The target is the ribosomal silencing factor RsfS.

Target sequence: MPATEHAADLTLAAARAAADKKAAHLTAIDVSERLGLTDVFLLASGSNDRHVHAIVDAVDEAMQRAGAKRRTREGFADAHWVLVDYGDVVVHVLQNEDREFYSLERLWKDCPVIELPEDLTAPDRRVDDEEGGEKGAVS

Starting binder sequence: GVEEVLRTFRREHPNSPAVEFVDELAYLYEEAKEMLKNGEISKKQYKIKYRMILGVLRWLLRRAREKAAAEQ

Predicted structure:
């Protein structure tokens, strides 16, 4: 059974809120048939812990306005990976550098990707304003 | 930890379609342990990946229990 129209509407609300906070790599995945526990995983990435927090907070506000109750939230304090369960949609927000390392795409590589509007996924739509210091270089 | 949640999920929900995701998470867990042992990742990287794997497994178990209760 494919994701419902309601789940698609919630996904767009969450994705728009994340995009407004300049989240990277927005990806929506229909997990309804393979997982059987929710309809959609929405993935988003931030550049650091403060950026991840801002994305999660914005998504939470948008989902509340859309009438989706937050069921649980995991990992917020650590901010390397945050999971927020809104029932039919589960949002994952990760730091950019951790996303490649986590290999999350392997978990749902066989699930259909849900197309998001181009204005939410265009890489240059919001100027990357990642502040420096961020090299994390070891000398 | 991860091993306990894996065992619990498999015992309580062996017929859940989510078992495939649980098995993939178990594989990622074993892979992460091997990478740490081989020096391919740092202890910090391992802990971050461990927490993610554990968190997703706990979420899966909670939702599977809720679904089972609702089908009662």

All the structures here are models, and every verdict on whether a mutation helps, harms or preserves binding comes from calculation, not measurement.

What happens when the binder takes E24Q and R62F? Predicted binding is about unchanged, so the starting design remains the baseline. E24, on helix 2, loses its salt bridge to the target's R34 and most of its contact with L107. On helix 3, F62 still rests against the target's T72 but cannot pair with E74 as arginine did. Apparently neither salt bridge is essential.

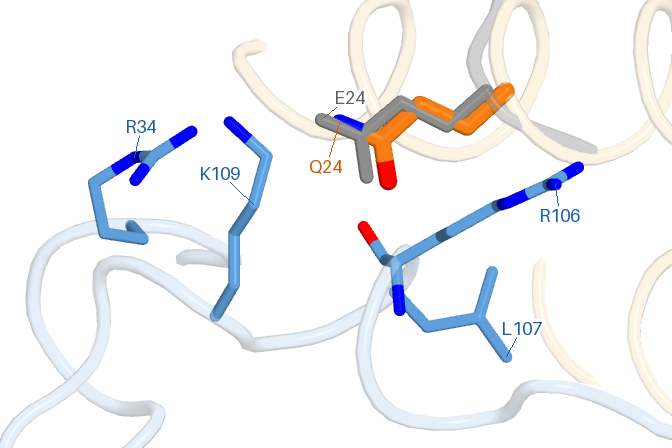
E24Q beside target R34, R106, L107 and K109, with the old side chain gray, the new one orange and the target's residues blue. Each close-up shows one of several predicted models, with close polar atoms joined by dashes; a bond that most other predictions lack is treated as absent in the text.

How do E20D and E66L fare? They come out level with the baseline, which stays. Either acid at binder position 20 only grazes the target's R34, while leucine at 66 gives up a salt bridge to the target's R71. Exposed charge pairs often contribute little, since water competes for both partners.

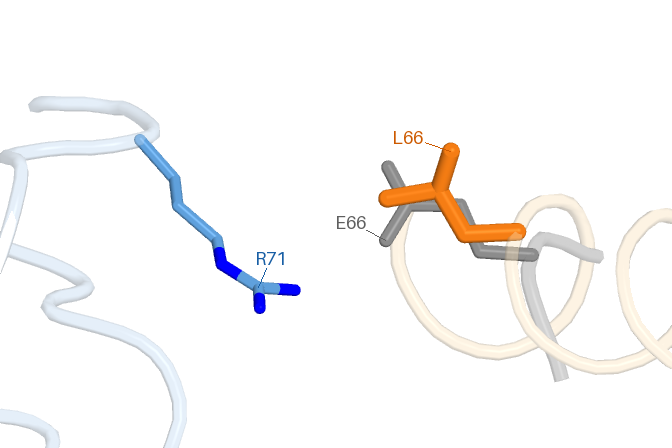
E66L near target R71.

What does the calculation make of Q45I, R63E and E66N, all on helix 3? It strongly disfavors them. The binder's R63 forms a salt bridge with target D85 and hydrogen bonds to the backbone of L37 and G87. Glutamate pairs with the target's R71 instead, but loses those bonds and puts a negative charge beside D85. I45 also lets go of target F101, and N66 scarcely reaches R71. The charge reversal is a plausible cause, though it is not tested alone.

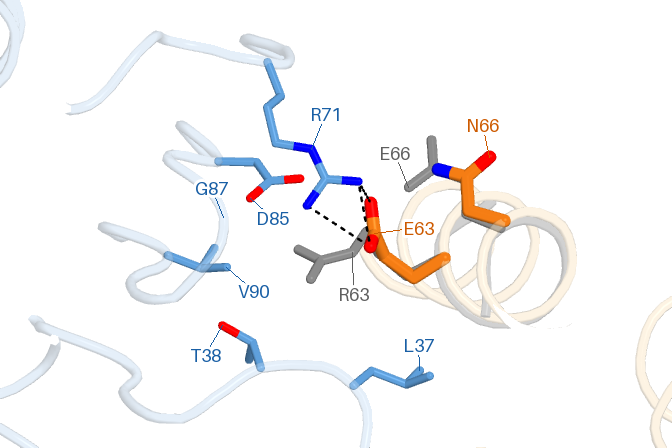
R63E and E66N among target L37, R71, D85 and G87.

And the combination of I41T, R63N and E66M? This candidate is predicted to weaken binding. Asparagine at 63 is short and uncharged, and retains only a faint touch on the target's L37. T41, in a binder loop, loses target F101, and M66 forms no salt bridge. The blame could be shared, but the bonds made by R63 have again disappeared.

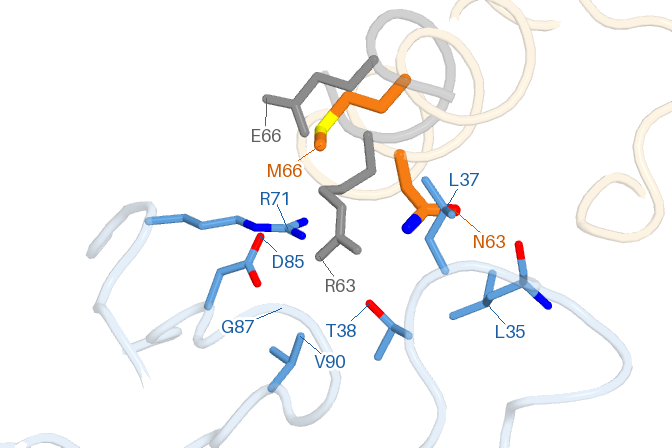
R63N and E66M with target L37, R71, D85 and G87.

Where does M52I with R63Q land? Far behind in the prediction. Isoleucine at 52, on helix 3, touches the same target residues as methionine: W81, Y102 and L104. Glutamine at 63 hydrogen bonds to the target's D85, but lacks the salt bridge and both backbone bonds. The contacts point to position 63, although a branched side chain at 52 may carry its own cost.

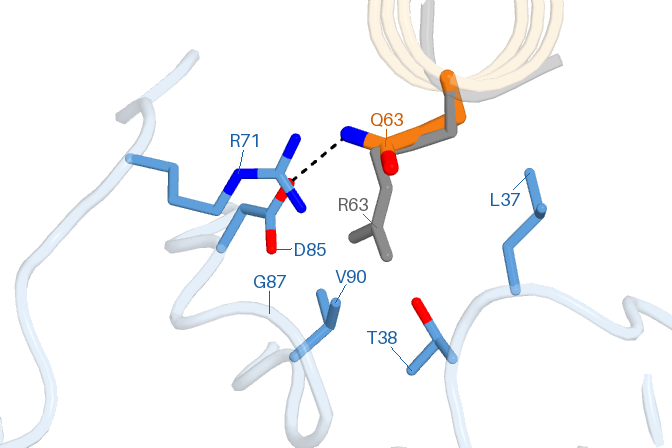
R63Q facing target L37, D85 and G87.

What if E24Q is paired with R63E? The pair is disfavored by the calculation. Q24 keeps the target's L107 and loses the bridge to R34. E63 holds on to the target's L37, including a backbone hydrogen bond, but no longer engages D85 or G87. Since E24Q was tolerated earlier, losing the arginine is the likelier explanation.

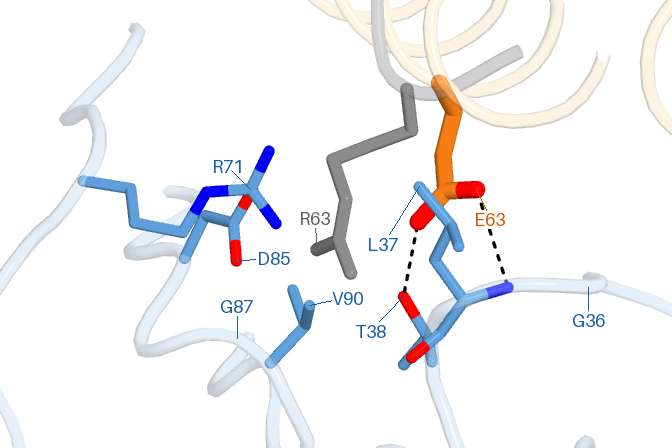
R63E alongside target L37, R71, D85 and G87.

How does the binder respond to L25Y, L60I and K67Y? Its predicted binding weakens. Y25, on helix 2, adds the target's W108 to its contact with L107, and I60, on helix 3, settles against L37. However, Y67 abandons target L37, while the binder's P17 and F21 lose target L35 and L107, respectively. The larger side chains may gain local contacts at the expense of the surrounding fit.

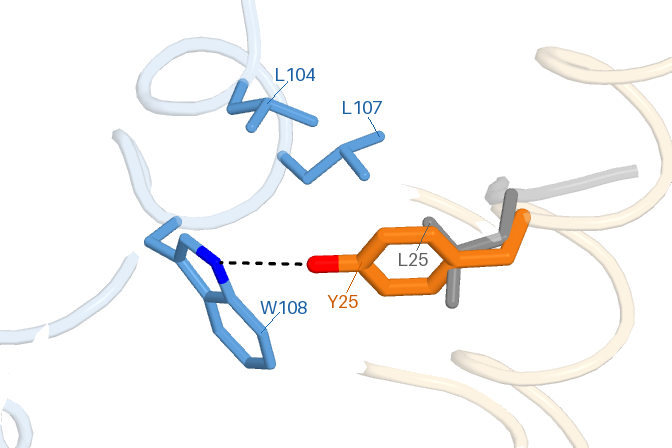
L25Y near target L104, L107 and W108.

What should we expect from F21I and A64P? The candidate falls well behind in the prediction. F21, on helix 2, lies against the target's hydrophobic L35, L107 and W108; isoleucine trades L107 for R34. Position 64 only brushes target L37 before and after, but proline lacks the backbone NH that a helix needs. It may distort helix 3 right beside the binder's R63, which does lose its packing against target D85.

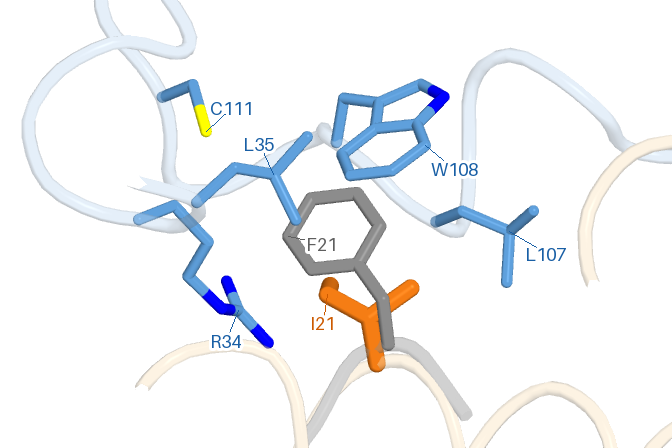
F21I with target R34, L35, L107 and W108.

Now consider F21Q with Q45I: what is the verdict? The calculation sees little difference, and the baseline stands. Q21 loses the target's L107 but keeps L35 and W108, adding a hydrogen bond to the latter. Binder positions 45 and 41 both lose target F101. An aromatic ring at 21 thus seems dispensable, which casts more suspicion on the proline in the previous candidate.

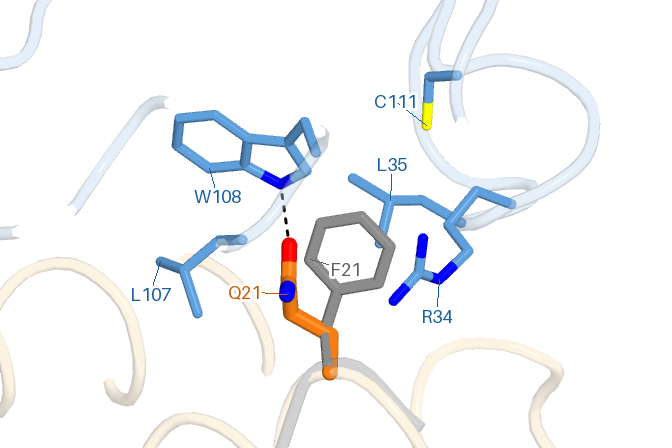
F21Q with target L35, L107 and W108.

What is the effect of L25S, L60Q and R63K? They are predicted to weaken binding sharply. Serine at 25 barely reaches the target's L107, and glutamine at 60 only skims L35. Lysine at 63 preserves the salt bridge to target D85, yet loses the backbone bonds to L37 and G87. Arginine's broad guanidinium group can donate hydrogen bonds to several partners at once, so charge alone may not suffice, though removing two leucines could also matter.

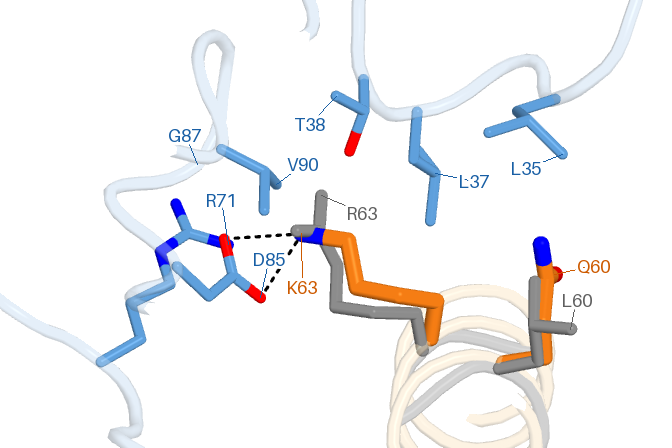
R63K and L60Q near target L35, L37, D85 and G87.

How about E24W together with L60Y? This candidate comes out ahead in the prediction and becomes the baseline. W24 gives up the bridge to target R34, but lies against R106 and L107 and hydrogen bonds to the backbone of Y102. Y60 packs against the target's L35 and L37, which leucine hardly touched. Helix 2 also changes partners: its L25 and L28 leave target L107, the first for W81 and the second for F101 and Y102. A ring that both covers hydrophobic surface and donates a hydrogen bond seems well suited to position 24, but the two mutations cannot be separated here.

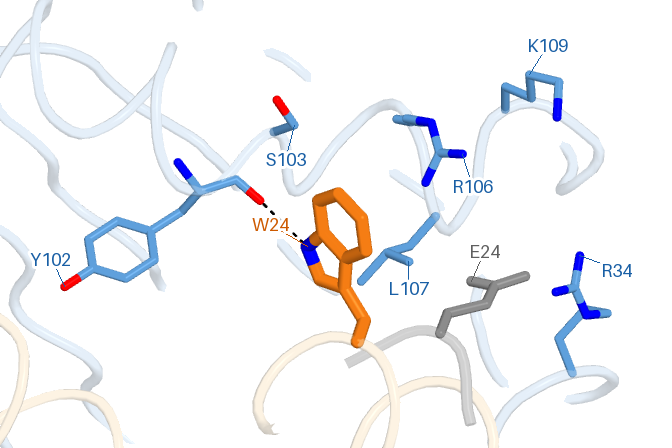
E24W among target R34, Y102, R106 and L107.

On this baseline, what do M52Y and W59K do? The calculation disfavors them heavily and finds no reliable bound arrangement, so there are no new contacts to interpret. In the baseline, the binder's M52 touches target E74 and W81, while W59 covers F41, L83 and V90 and hydrogen bonds to D85. Lysine would be a poor cover for that hydrophobic patch, and tyrosine might crowd position 52. Either could be responsible.

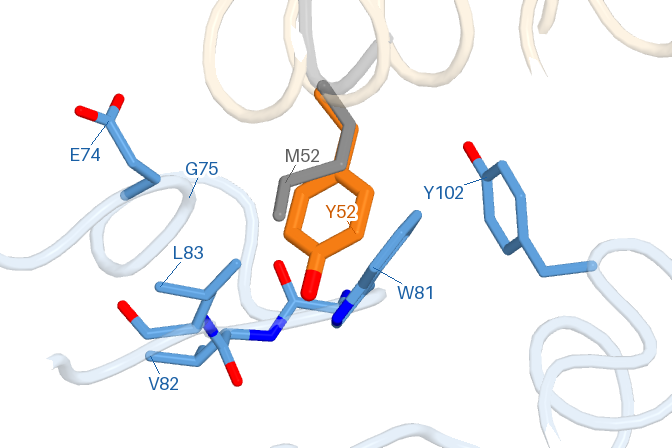
M52Y laid onto the baseline's pose, with target E74, W81, L83 and Y102.

What follows from P17L, W24Y and M52N? They are predicted to strengthen binding, and all three pass into the new baseline. L17, on helix 2, adds the target's R34 to the L35 contact that proline made. Y24 keeps the hydrogen bond to the backbone of target Y102 and the packing on L107. N52 stays against the target's W81 and adds a hydrogen bond to its backbone. Extra packing and a well-placed polar group could both help, and the credit belongs to the set.

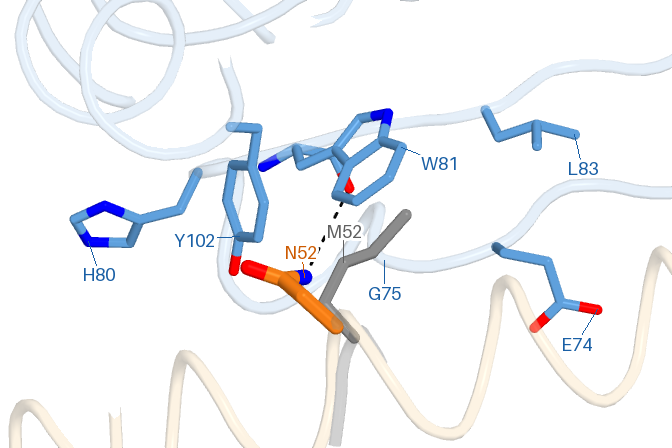
M52N beside target E74, W81 and Y102.

How do N15G, L28F and A64S compare? They come out behind in the prediction. Binder position 15, in a loop, has no lasting target contact with either residue. F28 touches target F101 and Y102 just as leucine did, and position 64 still only grazes L37. The losses lie elsewhere: the binder's L17 releases target R34 and L35, and its R63 loses the bond to G87.

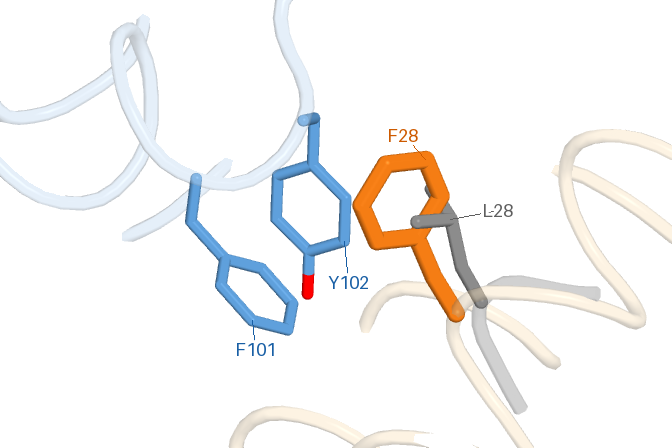
L28F against target F101 and Y102.

What if L28F is accompanied by Y27K? Predicted binding holds steady, and the baseline is retained. Neither tyrosine nor lysine at 27, on helix 2, keeps a contact with the target in this pose. F28 again meets the target's F101 and Y102, so the larger ring appears to fit without offering a clear advantage.

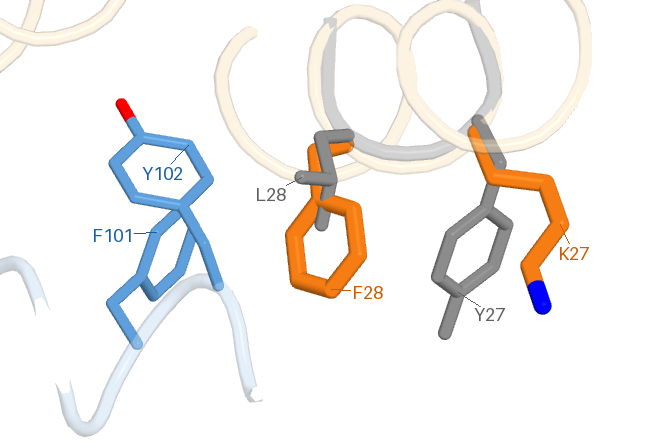
L28F and Y27K near target F101 and Y102.

And with T8I, L28F and V56A together? The calculation rates this candidate about even with the baseline, so it is not adopted. Position 8, on helix 1, stays off the interface, and F28 keeps the same partners. On helix 3, alanine at 56 retains the target's W81 but loses L83, a contact the binder can apparently spare.

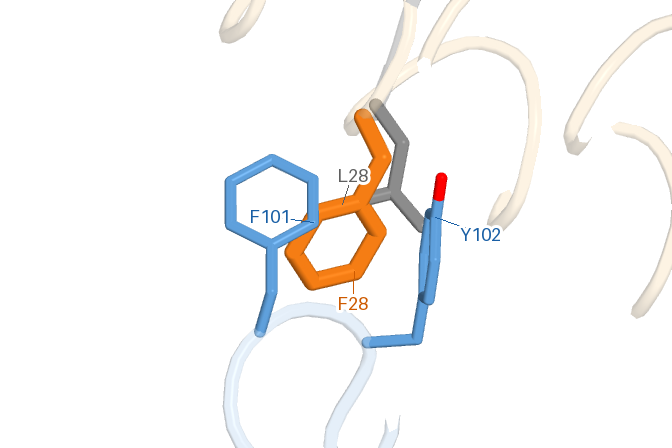
L28F next to target F101 and Y102.

What about just N15G and L28F? This pair is predicted to weaken binding. Neither position changes its own contacts, yet the binder's L17 once more loses target R34 and L35. Because L28F was tolerated twice without it, N15G is the probable cause. Glycine may loosen the loop leading into helix 2, so a residue can matter without touching the target.

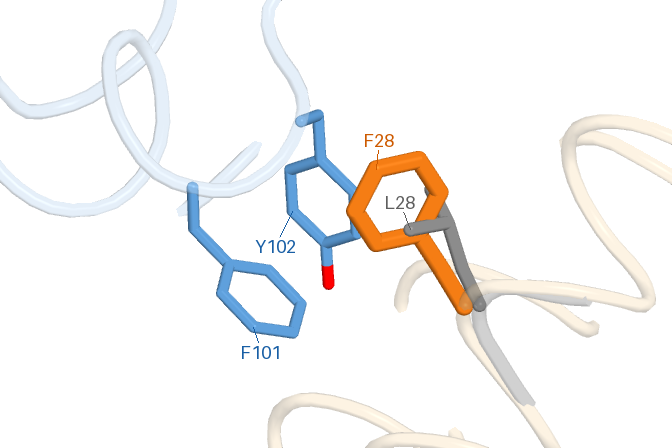
L28F shown with target F101 and Y102.

Where do V56A and Y60L leave the binder? They are favored by the calculation and give the new baseline. A56 keeps the target's W81 and loses L83, while the restored L60 only brushes L35 and L37. Helix 2, meanwhile, gains contacts: its E20 reaches target L107, its F21 reaches F41, and its Y24 bonds to the backbone of S103. Smaller side chains on helix 3 may let the binder seat better. V56A brought no gain in its earlier combination, so the reversal at 60 may be important, and the earlier gain may have owed more to E24W than to L60Y.

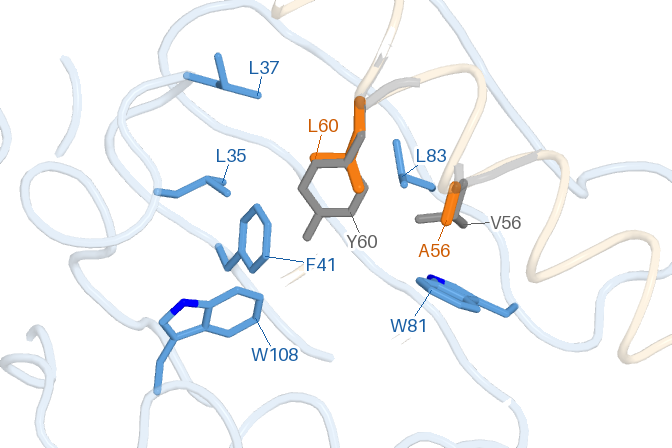
Y60L and V56A among target L35, L37, W81 and L83.

What comes of F21M and Y24E? Predicted binding is essentially preserved, and the baseline is kept. M21 retains the target's L35, F41, L107 and W108, losing only L104. E24 still touches target L107 but loses the backbone bonds to Y102 and S103. The contacts do not explain why this costs so little, and they caution against treating a ring at 24 as essential.

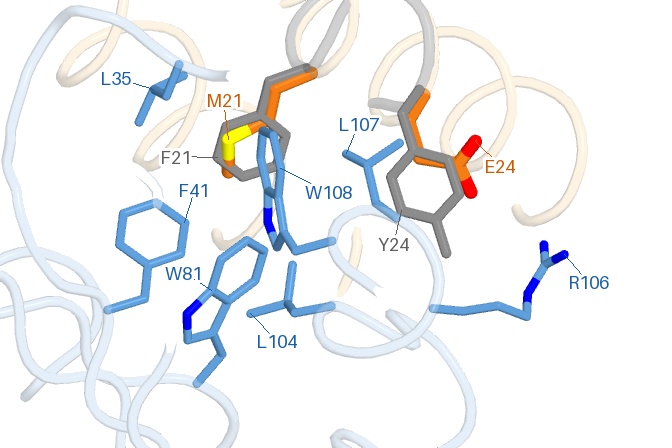
F21M and Y24E with target L35, F41, L104, L107 and W108.

The best design overall is therefore the baseline reached with V56A and Y60L. It differs from the start by P17L, E24Y, M52N and V56A, has a confidently modelled interface, and is predicted to bind far more strongly.

Final binder sequence: GVEEVLRTFRREHPNSLAVEFVDYLAYLYEEAKEMLKNGEISKKQYKIKYRNILGALRWLLRRAREKAAAEQ

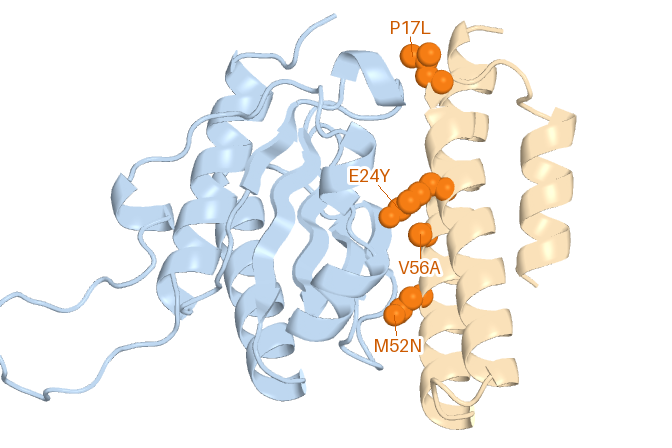
The final complex, with the target pale blue, the binder pale orange and the side chains that differ from the start as orange spheres.

So what does RsfS want from a binder? The predictions most consistently favor arginine at binder position 63, joining target D85 to the backbone of L37 and G87; every candidate that replaces it falls behind. They also support keeping tryptophan at 59 over the target's F41, L83 and V90, though that rests on its contacts and one combined change.

On helix 2, the favored design has leucine at 17 against target L35, phenylalanine at 21 against L35, L107 and W108, and leucine at 25 and 28 against W81, F101 and Y102. Its Y24 bonds to the target's backbone, although both 21 and 24 accept alternatives. On helix 3, the predictions favor modest side chains: asparagine at 52 and alanine at 56 beside target W81, and leucine at 60.

The salt bridges from binder positions 24, 62 and 66 appear optional. The changes to avoid, on this computed evidence, are replacing R63, putting glycine at 15, placing proline at 64 within helix 3, and combining tyrosine at 52 with lysine at 59.